# Designing a minibinder for the helical face of an Acinetobacter Sel1 repeat protein

The surface this binder covers is built mostly from helices. One part is largely hydrophobic, with small side chains lying next to aromatic rings. Beside it runs a more polar stretch that includes several aspartates. The target is a Sel1 repeat protein from Acinetobacter, possibly just one domain of it, and the binder has 94 residues.

Target sequence: MEIATKCAYEAEEYASEWGYIAQYDLAMTFRNLDIHHRAIYWLIIAARNGDPDAAKDINNLYGIDLKIQ

Starting binder: MERLIVEHIVSREEGEKNLKLYEEVAEALKKMLKDQNLDIKVRVVPISEEESKVIFDITFEPSERLKEAVKKGNSSAIKELKKRIAFMAKLLLQ

A model of the two together, with the target as the first chain:
């Protein structure tokens, strides 16, 4: 469990360069680890990069109404 | 069905000693990426007198989300996910 958390945080060092598919998957990794602040962060990044599911999931999973234009 | 192979070189002694550890790493990877429903076969194969190769033979069926992304023009979506899986597997195996 701690190793998974450490690896998730290590991946963040590179994830800004990824496409939105991988950024969304990283967000779900953090969500599966119950680290919701980081999950929300990467959902926002994925949504900014054009991921329609990330935009929906920010609201569906966390109740946040995000306007990204 | 999509498939990728992740390989990691270890000593012969480490390979023989640590199969259970590598299986635990595979389970951790499946948990971290549980939305992808990965299947992972773990093997340790000698490649010389001194070295063995740990092999994660990973398969998964693309999710509806992944298929939809490809359909809408994200032609690299599957490759991108495979790179993410391989990256995480290599981090866990270090």

Every structure here is computed, and each effect on binding is a judgment from how the predicted interface scores, with nothing measured. Each variant makes one mutation in the running best, initially the starting binder, and is compared with it.

## Around the aspartates and the Cys7 patch

R65V changes an arginine in binder helix 2 that lies against the target's Tyr24 and Asp53 and forms salt bridges with Asp51 and Asp53. The variant is predicted to bind worse. It has no reliable pose, so its contacts are unknown, but a short, uncharged valine probably cannot replace arginine's reach and charge.

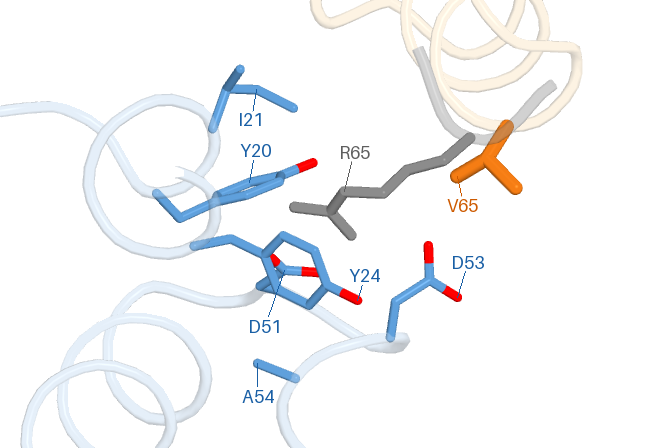
R65V laid onto the earlier design's pose near target Tyr24, Asp51 and Asp53, with the old side chain gray, the new one orange and target residues blue. Each close-up shows one of several predicted models, with close polar atoms joined by dashes; a bond that most other predictions lack is treated as absent in the text.

In binder helix 3, L91V shortens a leucine that rests on the target's Cys7 and Glu10. This mutation is predicted to be damaging, and the binder's placement becomes uncertain. Valine reaches less far and is less comfortable in a helix, either of which could loosen the packing.

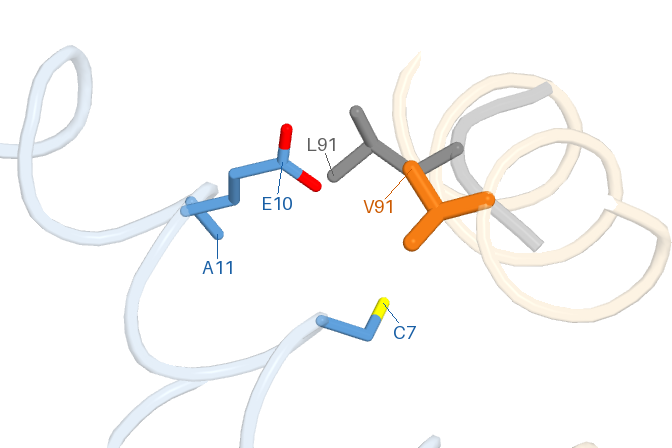
L91V beside target Cys7, Glu10 and Ala11.

Met32 of binder helix 1 touches the target's Ala4 and Thr29, and makes a backbone hydrogen bond to Thr29. M32L is inferior by the score, with no dependable pose. Although both residues are hydrophobic, the space may need methionine's slender, flexible chain more than leucine's forked one.

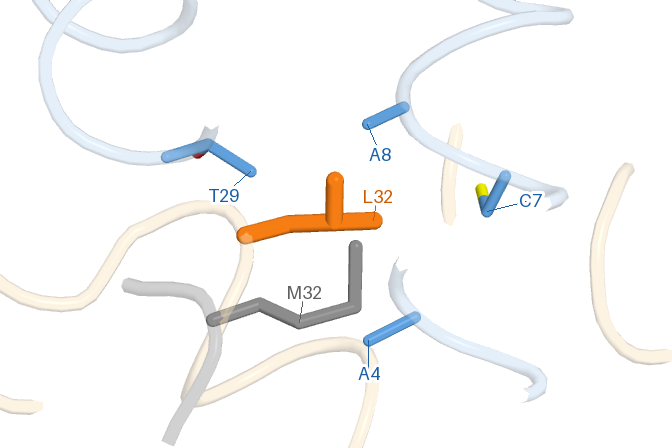
M32L among target Ala4, Cys7, Ala8 and Thr29.

F87D puts an aspartate in binder helix 3, where phenylalanine contacts the target's Ala11, Tyr14 and Trp18. The change is predicted to destabilize the complex. No trustworthy pose emerges, and the likely cost is trading a broad nonpolar surface for a small charged group that prefers water.

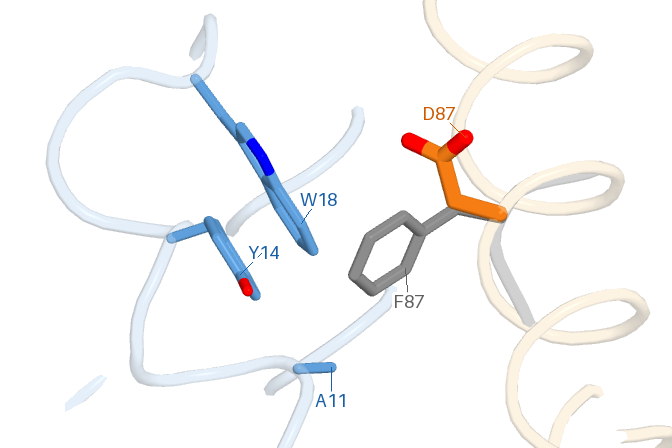
F87D facing target Ala11, Tyr14 and Trp18.

Gln36, in a binder loop, hydrogen bonds to the target's Asp25. With Q36L, the design is predicted to bind worse and cannot be placed with confidence. Leucine's side chain has no hydrogen bond to offer, which may leave the carboxylate short of a partner in this arrangement.

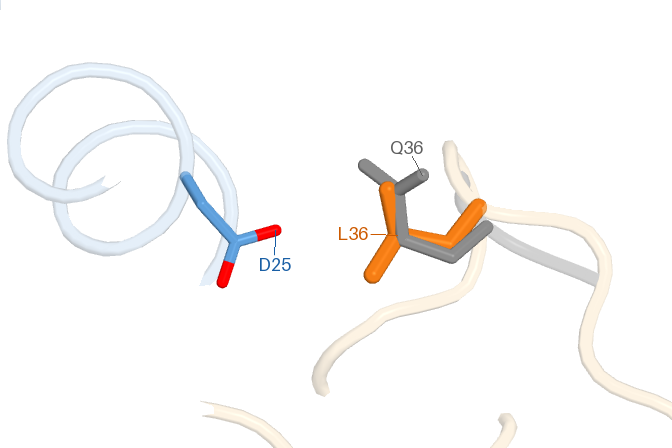
Q36L near target Asp25.

M88L replaces a methionine in binder helix 3 that sits against the target's Cys7. The variant is far superior by the score and becomes the running best. Leu88 still touches Cys7, but the surroundings change. Binder Ala28 now meets target Ile3 and Ala4, and binder Met32 reaches Cys7. Meanwhile, binder Leu66 and Ala77 leave target Ile21, and binder Glu80 leaves Gly19. The more compact leucine may let helix 1 settle closer to the hydrophobic patch.

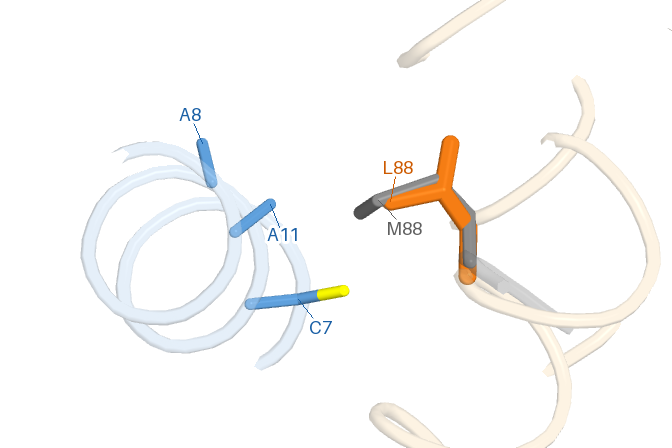
M88L beside target Cys7, Ala8 and Ala11.

## The rim near Ile3 and Asp25

On the Leu88 design, E24R reverses the charge of a residue in binder helix 1 that only grazes the target's Ile3. The prediction is for worse binding. Arginine makes the same marginal contact, so the interface does not explain the result.

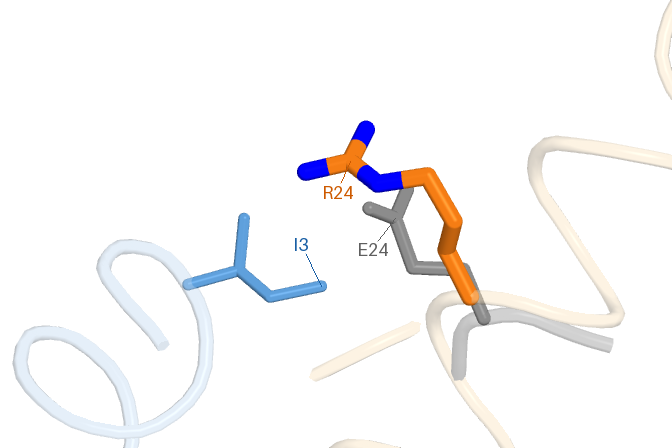
E24R near target Ile3.

Leu66 in binder helix 2 now has no consistent contact with the target, and L66E makes it acidic. The mutation is predicted to be advantageous and joins Leu88 in the running best. Glu66 lies near the target's Asp25, where like charges should repel, so the contacts do not account for the gain. One possibility is that a polar residue suits a position no longer packed against the target.

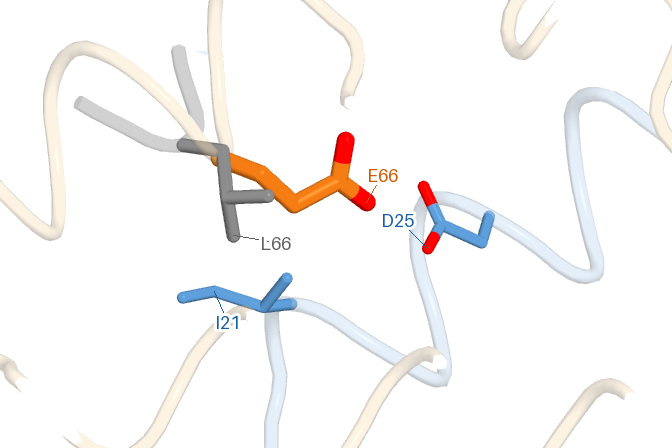
L66E near target Ile21 and Asp25.

E24G removes the side chain of binder Glu24, which just brushes the target's Ile3. It is predicted to be tolerated, with essentially no change, and Glu24 stays. Glycine also skims Ile3. The glutamate therefore seems dispensable, and the earlier penalty probably reflects something arginine adds.

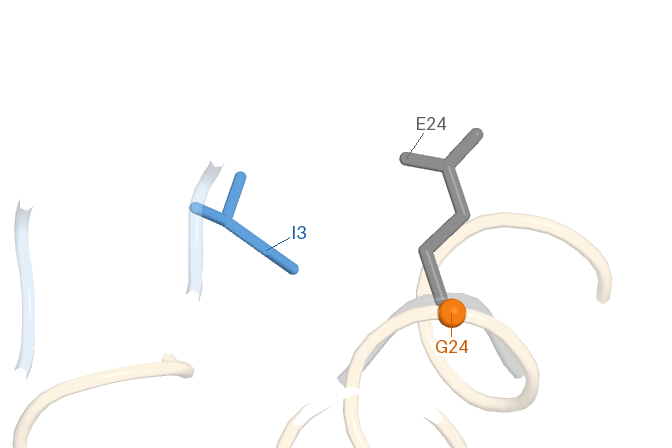
E24G near target Ile3.

## Helix 3 at Ile3 and helix 2 at the acidic pair

Leu92 of binder helix 3 nestles against the target's Ile3 and Cys7. L92Y is predicted to be severely damaging, and the complex has no convincing pose. A rigid ring tipped with a hydroxyl may be too large for the space leucine fills.

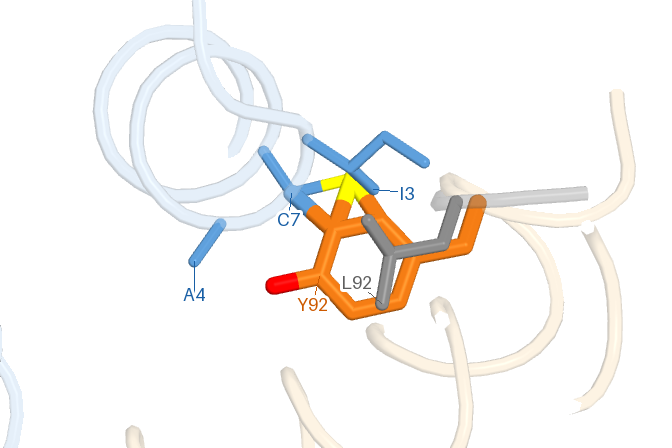
L92Y beside target Ile3, Ala4 and Cys7.

R65W introduces a large aromatic residue where binder Arg65 contacts the target's Tyr24 and pairs with Asp51 and Asp53. The variant is predicted to bind far worse. The binder shifts, Trp65 finds no lasting contact, and binder Arg84 loses both its contact with target Ala22 and its salt bridge to Asp25. Since a small and a large uncharged replacement both fare poorly, the positive charge at 65 is probably what counts.

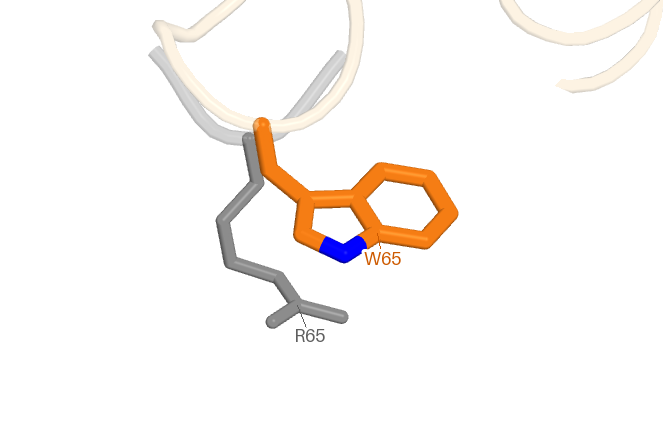
R65W with the old binder laid onto the new pose, where no target residue is close enough to be drawn.

## The loop beside Asn32 and the contacts along helix 3

L33K alters a binder loop residue that, in the running best, only lightly touches the target's Thr29. It is predicted to stabilize the complex and is carried forward with Leu88 and Glu66. Lys33 itself just grazes target Asp25, Thr29 and Asn32, but its neighbors gain. Binder Met32 adds a backbone hydrogen bond to Asn32 and a contact with the target's Leu33, and binder Asp35 hydrogen bonds to Asn32. Binder Arg84 loses contact with target Trp18. Lysine may suit these polar surroundings and help the loop sit against the target.

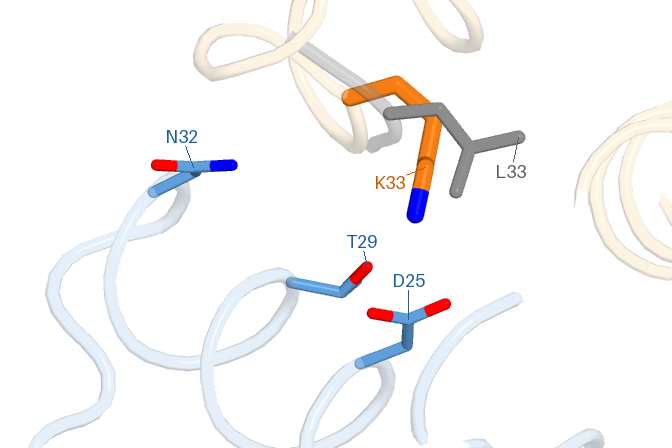
L33K near target Asp25, Thr29 and Asn32.

L92M offers a flexible hydrophobic chain in place of the binder leucine lying on target Ile3 and Cys7. The score hardly moves, and leucine is retained. Methionine keeps both contacts, although binder Ala28 loses touch with Ile3. Together with the tyrosine result, this suggests room for a nonpolar chain of about leucine's size.

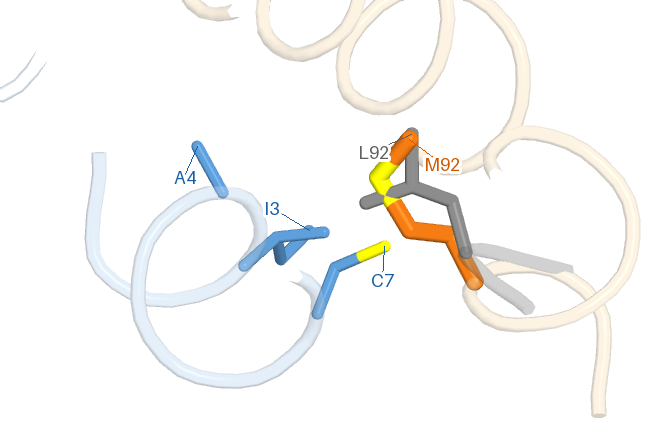
L92M beside target Ile3, Ala4 and Cys7.

Asp35 in the binder loop hydrogen bonds to the target's Asn32, and D35Y replaces it with an aromatic ring. This variant is far inferior by the score and has no reliable pose. Tyrosine may crowd the target or disturb the loop's shape, so the missing bond need not be the main cause.

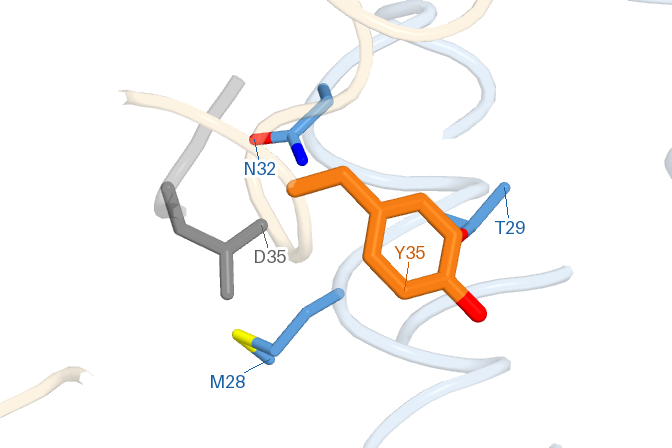
D35Y laid onto the earlier design's pose near target Met28, Thr29 and Asn32.

R84Y removes the charge from an arginine in binder helix 3 that touches the target's Ala22 and forms a salt bridge with Asp25. Predicted binding is about the same, so Arg84 remains. Tyr84 lies against target Trp18, Asp25 and Leu26, and hydrogen bonds to Thr29 and the backbone of Asp25. Binder Arg65 also gains contact with target Asp53, and binder Glu80 with Ile21. These additions plausibly offset the lost salt bridge.

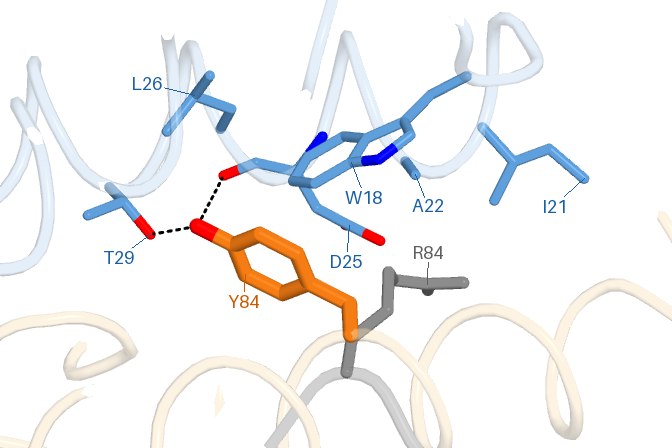
R84Y among target Trp18, Ala22, Asp25, Leu26 and Thr29.

Binder Phe87 still spans the target's Ala11, Tyr14 and Trp18 when F87L takes away its ring. The mutation is predicted to be tolerated, without a gain, and is not kept. Leu87 touches only Tyr14, while binder Arg84 picks up packing with target Trp18 and Asp25. Given the aspartate result, nonpolar character seems to matter more than aromaticity. The hydrogen bond from binder Asp35 to target Asn32 also disappears, suggesting that this bond alone is not essential.

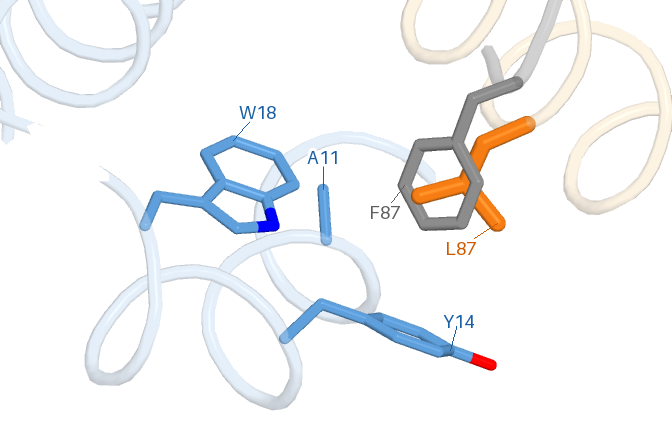
F87L facing target Ala11, Tyr14 and Trp18.

F87Y adds a hydroxyl to the same binder ring that covers target Ala11, Tyr14 and Trp18. It comes out level with the running best, which keeps phenylalanine. Tyr87 retains only the Trp18 contact. Apparently a sizeable, mostly nonpolar side chain is enough, whichever part of this patch it meets.

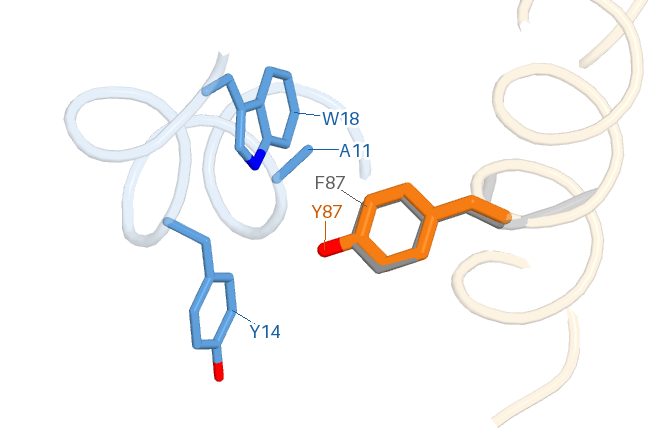
F87Y facing target Ala11, Tyr14 and Trp18.

## The polar stretch from Asp25 to Asn32

K33T shortens the binder lysine that makes glancing contact with target Asp25, Thr29 and Asn32. It is predicted to destabilize the complex greatly. Thr33 has no persistent contact, and the gains that came with lysine vanish: binder Met32 and Asp35 lose their hydrogen bonds to target Asn32, and Met32 leaves the target's Leu33. Lysine outperforms both leucine and threonine, so its length, flexibility or charge probably supports the loop's position.

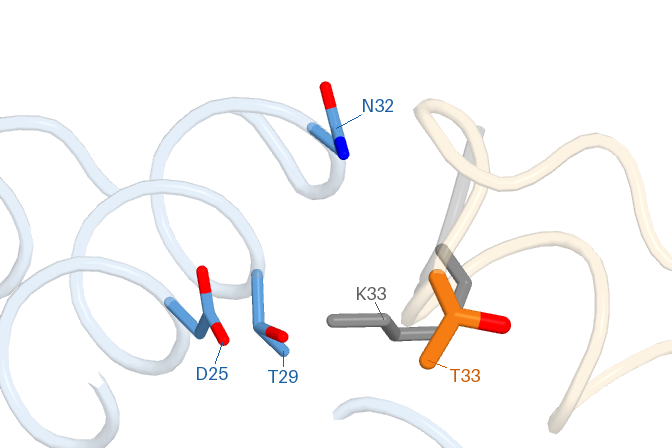
K33T near target Asp25, Thr29 and Asn32.

E66Q neutralizes the binder glutamate that sits close to the target's negatively charged Asp25. No real change in binding is predicted, and Glu66 stays. Gln66 has no regular target contact. Binder Lys33 gains a hydrogen bond to target Thr29, Lys34 gains one to the backbone of Asn32, and Arg65 packs against Asp53. In exchange, binder Met32 loses its backbone bond to Thr29, Arg65 its salt bridge to Asp51, and Arg84 its bridge to Asp25. The tie fits the idea that polarity, more than negative charge, is what helps at 66.

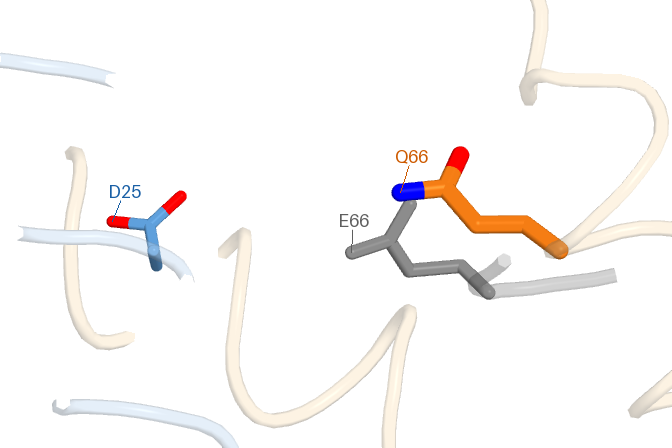
E66Q near target Asp25.

## The complex as a whole

The best design overall carries M88L, L66E and L33K. It is predicted to bind far better than the starting binder, and its interface is modelled with confidence.

Final binder: MERLIVEHIVSREEGEKNLKLYEEVAEALKKMKKDQNLDIKVRVVPISEEESKVIFDITFEPSEREKEAVKKGNSSAIKELKKRIAFLAKLLLQ

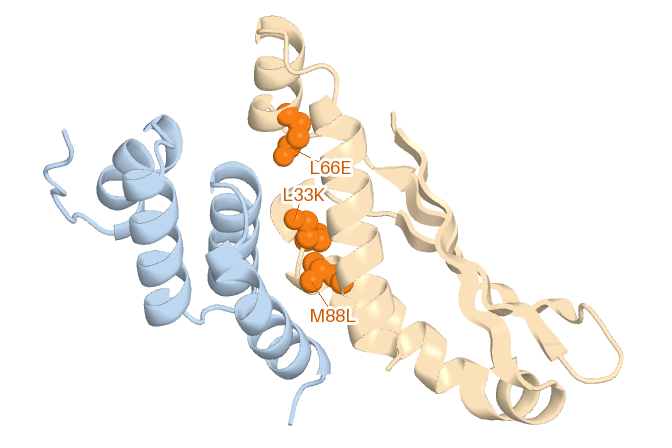
The whole final complex, with the target pale blue, the binder pale orange and the side chains that differ from the start as orange spheres.

## What this target wants from a binder

The predictions favor closely fitted hydrophobic side chains over the target's Ile3, Ala4, Cys7 and Ala11. Binder Ala28, Met32, Leu91 and Leu92 carry this contact, and leucine at 88 gives the largest predicted gain, probably by improving its neighbors' fit. Shape matters: methionine is preferred to leucine at 32, leucine to valine at 91, and either leucine or methionine to tyrosine at 92. Facing the target's Tyr14 and Trp18, binder position 87 accepts phenylalanine, leucine or tyrosine, while aspartate is disfavored.

On the polar side, the predictions favor binder Arg65 against the target's Asp51 and Asp53, and disfavor valine or tryptophan there. Near target Asp25, binder position 84 can use either arginine's salt bridge or tyrosine's packing and hydrogen bonds, and position 66 does equally well with glutamate or glutamine.

The binder loop beside the target's Thr29 and Asn32 is predicted to do best with Lys33 and Asp35, avoiding threonine at 33 and tyrosine at 35. Glutamine is preferred to leucine at 36, although that comparison comes from the starting design and its bond to target Asp25 is not among the final contacts. At the rim, binder position 24 tolerates glycine but disfavors arginine. As positions 24 and 33 show, even residues that scarcely touch the target can change predicted binding.